Mutational analysis of a minibinder against a YCII-related domain-containing protein

The target was a YCII-related domain-containing protein from Actinomycetes.

Target sequence: MTARFAYFYLMGADTARIRSSARAHAEHWRTLALADYLGGPFGDRSGGLITFRADDVRDAERMVASDPFFLEGLLDSWTLKEWAVDGAPG

Starting minibinder sequence: RRRRAALFPEADDERELRRALRILSRLEKRARRAYRRSRRGGLTPRDRRLAREVALIRARFAEDLPEFFPGVDFGPRIDRAEELLRRV

Here is the predicted structure of the unmutated complex.
Amino acid sequence: MTARFAYFYLMGADTARIRSSARAHAEHWRTLALADYLGGPFGDRSGGLITFRADDVRDAERMVASDPFFLEGLLDSWTLKEWAVDGAPG
Amino acid sequence: RRRRAALFPEADDERELRRALRILSRLEKRARRAYRRSRRGGLTPRDRRLAREVALIRARFAEDLPEFFPGVDFGPRIDRAEELLRRV
């Protein structure tokens, strides 16, 4: 794993379909077992933030595109960015 | 054909095919709505992101679908959504 990514998403209005897909969404990210993974829903459940390592942007995009929330069109918005974590001394 | 790494975790080929077709049908409907809004005014920020969503789904389907459903060509269905979105 050579790069870090941040995936930020907000849920859309279809609460019934969101509820029925939530377990599959969580299972998707859990089974990937990504390096440096830190993710979860926001406290108010309006969306979530998922950060992880992947080989490159194409791999990160593949992981996002496999998420049931993304595939089923349940998101109001989403952003995926390579994330240069500031590790400068001091 | 096994499913931990697969796009569609369900085991049944028929259920997975129906799910894939439903996803593509929804994409085309969303593209048609975005196109209509572009002609009437009222494009949303979500509409403006849809072209990238379609591209990511195409790339993901291209990885799995030839192996999973070799007799099914999903390209034309995605092509229709992309064509509509070019006019947006």

All structures and mutational effects were computed, and none was measured experimentally.

The first design combined I23M in binder helix 1 with R49H in helix 2 and ranked worse than the starting sequence, which remained the parent. M23 kept the isoleucine's contact with target L71 and added one with E72, whereas H49 lost the arginine's packing against target S77. The cost could not be assigned to either mutation alone.

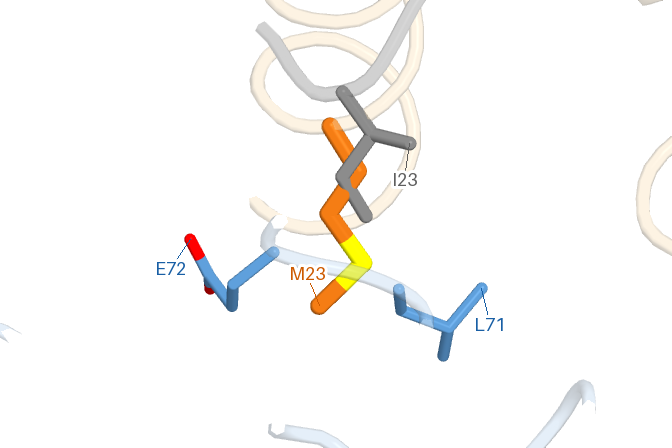
Binder mutation I23M beside target L71 and E72, with the old side chain in gray, the new one in orange and target residues in blue. Dashes in these pictures mark polar contacts in a single prediction; the description keeps to bonds found in a majority of the models.

With I23E and R26Q, predicted affinity was far lower, and no reliable complex was obtained. In the parent sequence, I23 lay against target L71, and R26 formed a salt bridge with target E72 despite sitting near the target's positive R17. Removing that bridge while placing a carboxylate beside a leucine may have been unfavorable on both counts.

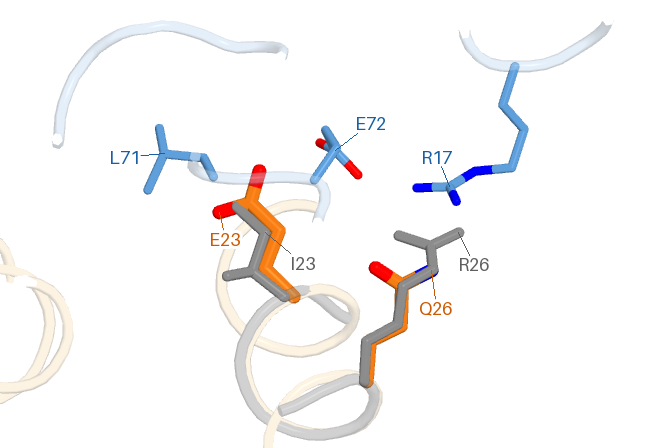
I23E and R26Q superimposed on the parent pose, with target R17, L71 and E72.

L56M, in helix 2, left predicted affinity about the same and was not retained. The methionine packed against target E61, F70 and W78, as the leucine had, and also reached V64. This partly aromatic surface appeared to accept either hydrophobic side chain.

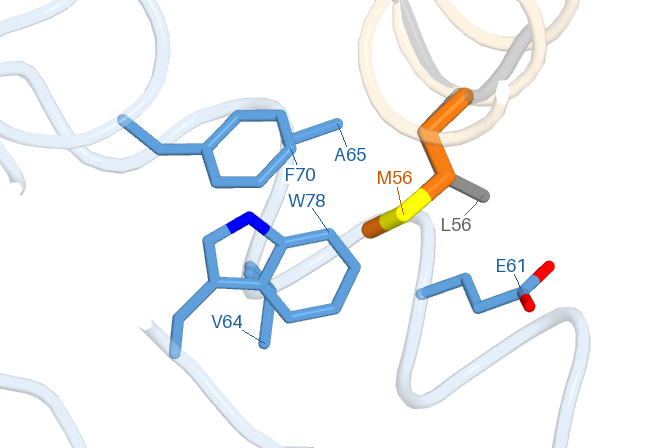
L56M among target E61, V64, A65, F70 and W78.

L56N, at the same position, produced a large predicted loss. The binder could not be placed with confidence. Asparagine is close to leucine in size but polar, so the contrast with methionine suggested that target F70 and W78 needed a nonpolar partner here.

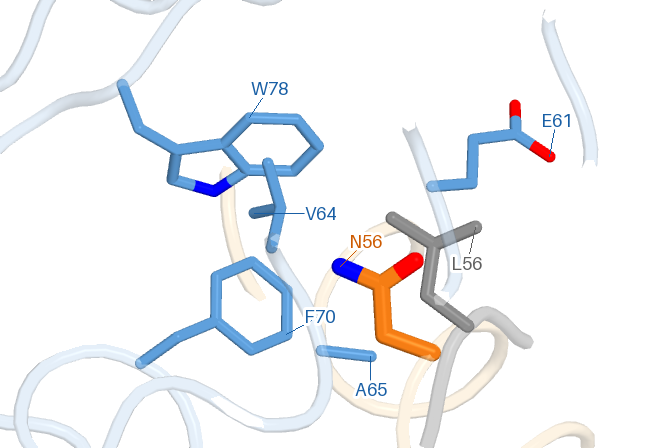
L56N superimposed on the parent pose, with target E61, V64, A65, F70 and W78.

The design carrying R49Q ranked better and became the parent sequence. The arginine had rested against S77 on a target strand, whereas the glutamine lay against neighboring W78. Elsewhere, binder R26 stopped packing against target R17. A shorter, neutral side chain may have fitted this strand better, although the histidine tried earlier had found no steady partner.

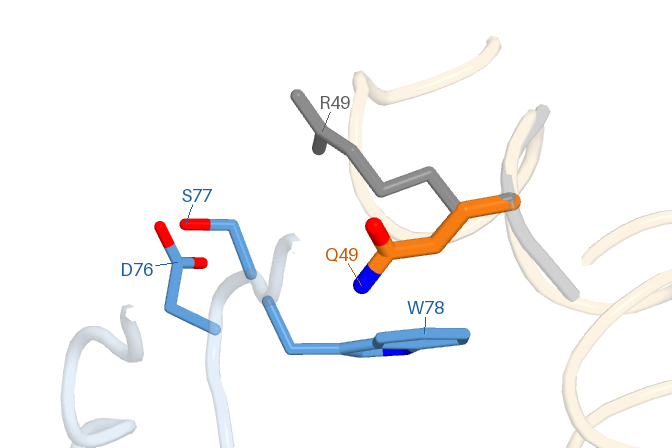
R49Q beside target D76, S77 and W78.

Adding P45R and E53Q in helix 2 raised predicted affinity, and both were carried forward. Where the proline had made no lasting contact, R45 formed a salt bridge with target D76 and packed against S77, which binder Q49 now also touched. Q53 still lay against target F70 and gained a hydrogen bond to its backbone, plausibly because an amide can donate to a carbonyl and a charged glutamate cannot. Either mutation, or both, could have supplied the gain.

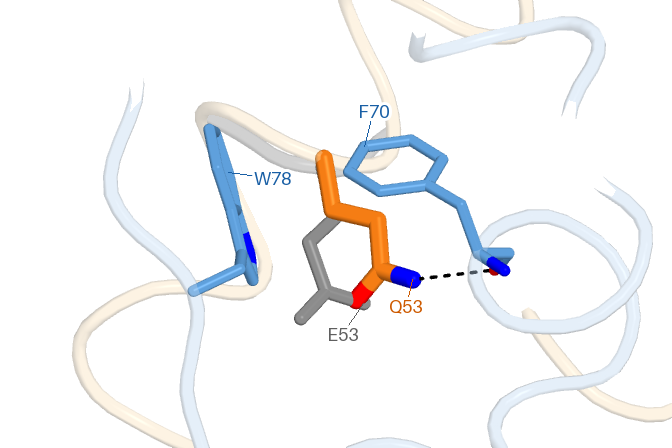
E53Q beside target F70 and W78.

Predicted binding was weaker with I57M, which was discarded. Both side chains packed from helix 2 against target F70 and L71, so the contacts did not explain the difference. The more rigid, beta-branched isoleucine may have matched this surface more closely.

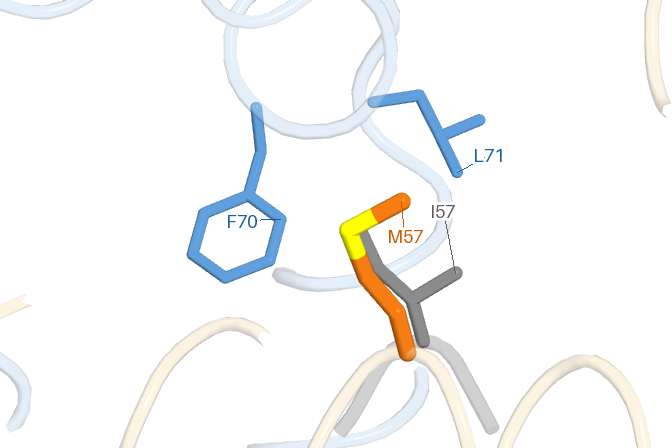
I57M beside target F70 and L71.

R33E, in helix 1, made no appreciable difference to the ranking and was not kept. Neither residue engaged the target steadily, which probably explained why the charge reversal was tolerated.

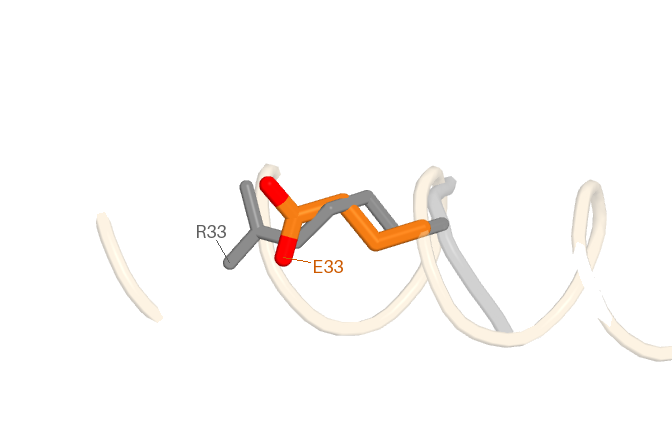
R33E, with no target residue near enough to be drawn.

The P76A design ranked about level with the parent sequence, which stayed in place. This helix 3 position made no persistent contact with the target as either proline or alanine.

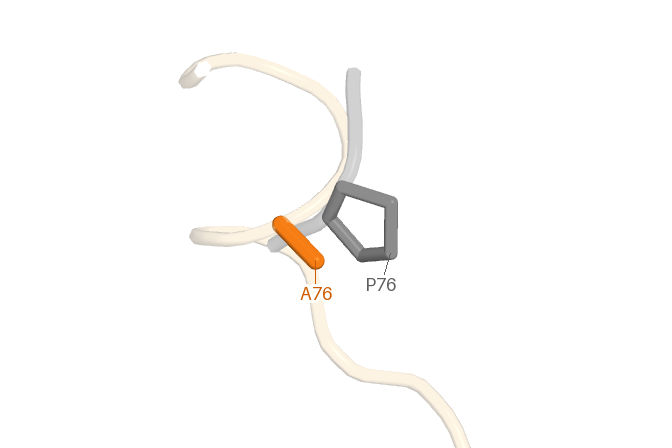
P76A, with no target residue within drawing range.

Together, R22E and E63P made predicted binding far weaker and left the binding mode uncertain. Binder R22 had no steady contact in the parent sequence, although it had paired with target E72 at the start, while binder E63 formed a salt bridge with target R62. Proline removed that acid and may have distorted helix 2, and E22 may have been repelled by target E72.

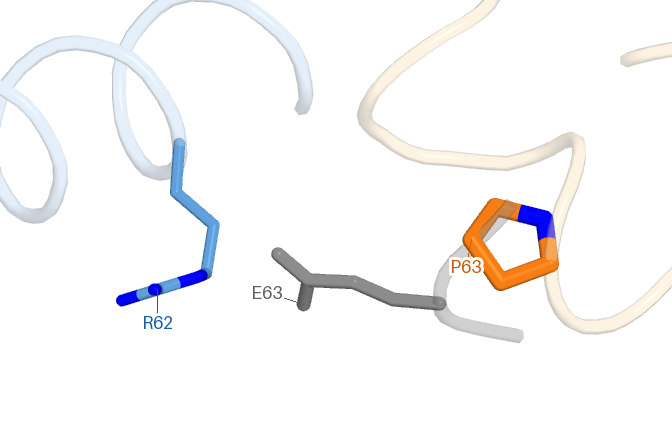
E63P superimposed on the parent pose, with target R62.

F68R, in helix 2, gave a predicted gain and entered the parent sequence. Neither side chain touched the target consistently, and the only change at the interface was that binder R60 no longer packed against target R62. The contacts offered no clear explanation, and the effect may have been indirect.

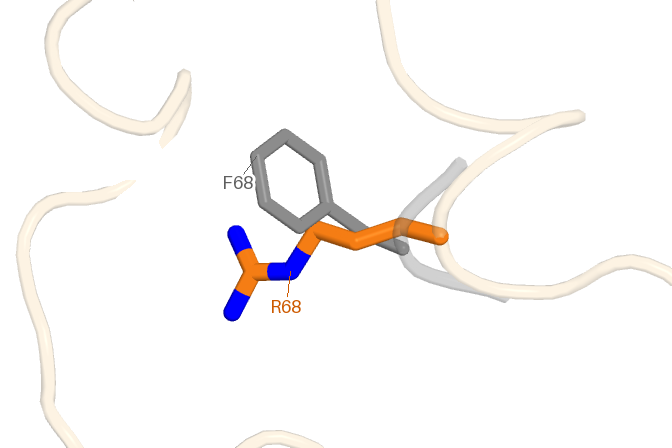
F68R, with no target residue close enough to show.

The combination of R45A and Q49E ranked worse and was dropped. A45 lost both the salt bridge with target D76 and the contact with S77. E49 only grazed target W78, whereas the glutamine had packed against S77 and W78 and hydrogen-bonded to the W78 backbone. Binder R46 also lost its packing against target L75. A shift toward negative charge probably suited this aspartate-bearing strand poorly, though the two mutations were not separated.

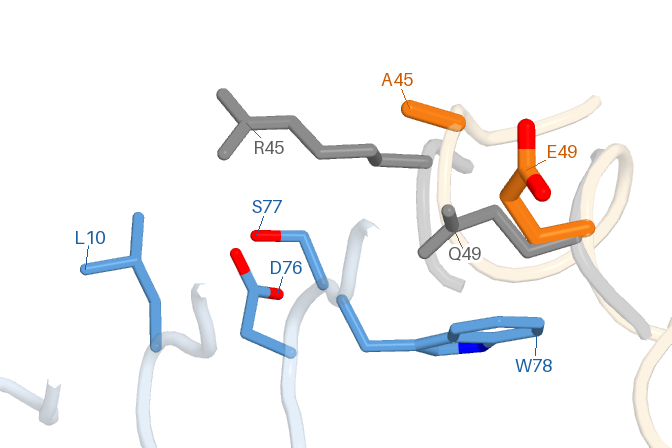
R45A and Q49E with target L10, D76, S77 and W78.

Pairing Q53L with E63S caused a large predicted loss, with no dependable model of the complex. Leucine could not reproduce the hydrogen bond from Q53 to the backbone of target F70, and serine lacked the charge that had paired E63 with target R62. Losing either polar anchor could have accounted for the result.

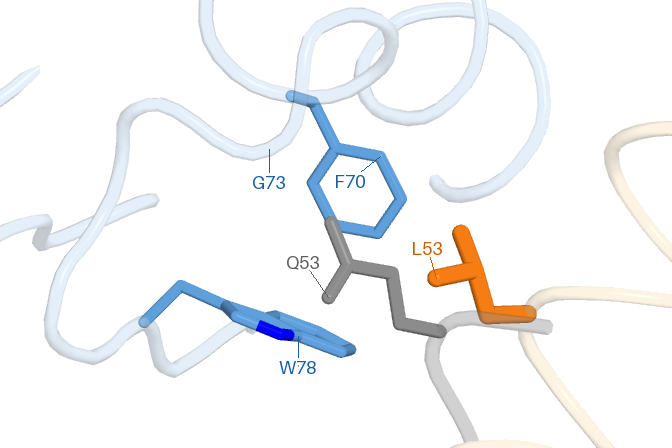
Q53L with target F70, G73 and W78.

A design with I23M and E63T ranked far worse than the parent sequence. M23 touched target L71 but no longer E72, and T63 lost hold of target R62. The salt bridge from binder R19 to target E72 also disappeared, as did the packing of binder R46 and F61 against target L75 and L71, respectively. These scattered losses suggested a broadly disturbed interface, without showing which mutation was responsible.

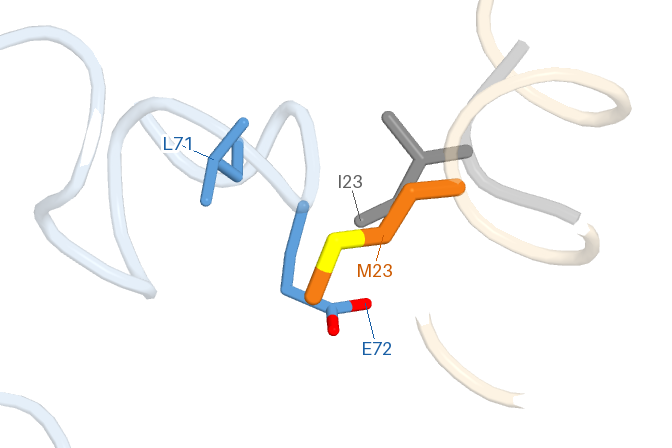
I23M beside target L71 and E72.

For I57L, predicted affinity was far lower, and the isoleucine was kept. The leucine still met target F70 and L71 and additionally reached A65. However, binder R60 lost its own contact with that alanine, binder R52 its salt bridge with target E61, and binder F61 its packing against target L71. Moving the side-chain branch apparently unsettled the neighbors. Together with I57M, this suggested that shape mattered here in addition to hydrophobicity.

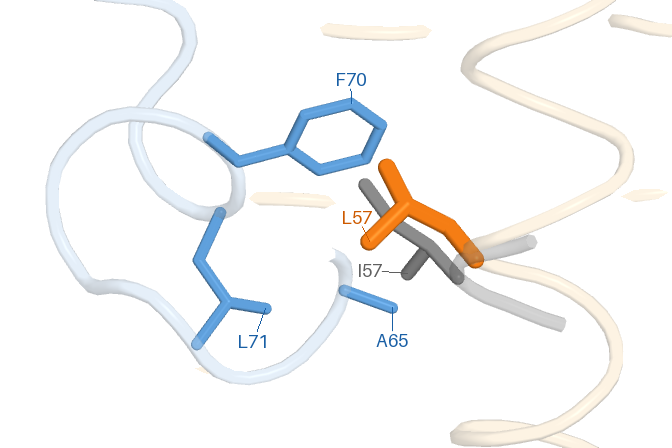
I57L among target A65, F70 and L71.

R46M left predicted binding essentially unchanged and was not adopted. The arginine, early in helix 2, had hydrogen-bonded to the backbone of target G73 and L75 and packed against L75 and D76. The methionine kept that packing, reached target W78 and made a main-chain hydrogen bond with D76. The new contacts may have offset the lost hydrogen bonds.

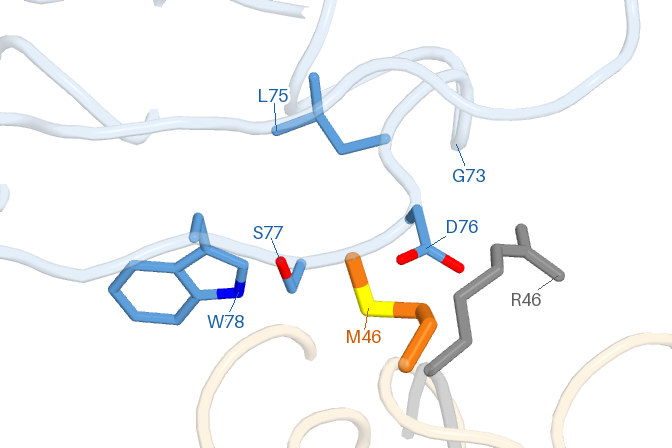
R46M with target G73, L75, D76, S77 and W78.

Introducing F61Y and E63K lowered predicted affinity. Y61 lay against target L71 as the phenylalanine had, whereas K63 lost both the packing and the salt bridge with target R62. Placing a positive charge opposite that arginine was a plausible cause, but an effect of the tyrosine hydroxyl could not be excluded.

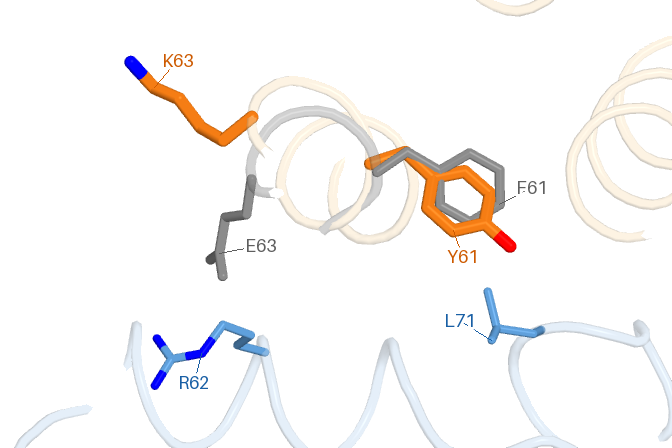
F61Y and E63K with target R62 and L71.

The best design overall carried P45R, R49Q, E53Q and F68R. It ranked far better than the starting sequence, and its interface was predicted with confidence.

Final minibinder sequence: RRRRAALFPEADDERELRRALRILSRLEKRARRAYRRSRRGGLTRRDRQLARQVALIRARFAEDLPERFPGVDFGPRIDRAEELLRRV

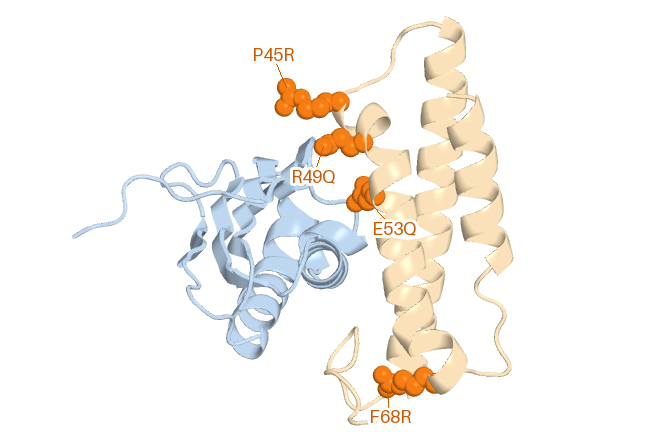
The final complex, with the target in pale blue, the binder in pale orange and side chains that differ from the start as orange spheres.

Overall, the predictions favored a binder whose helix 2 covered target F70, L71 and W78 with nonpolar side chains: leucine or methionine at position 56 and isoleucine at 57, with binder L7, I23 and F61 also meeting L71. Beside this patch, they favored glutamines at 49 and 53, whose amides could bond to the target backbone, and accepted arginine or methionine at 46. Complementary charges surrounded these contacts, with binder R45 facing target D76, binder R52 facing target E61, binder E63 facing target R62, and binder R19, R22 and R26 gathered at target E72. Arginine was also preferred at 68, despite having no steady partner.

The predictions disfavored asparagine at 56 and even conservative replacements of I57. Designs that replaced I23 or E63, or that removed the charge at 45 while adding an acid at 49, also ranked worse, although that evidence came only from paired mutations.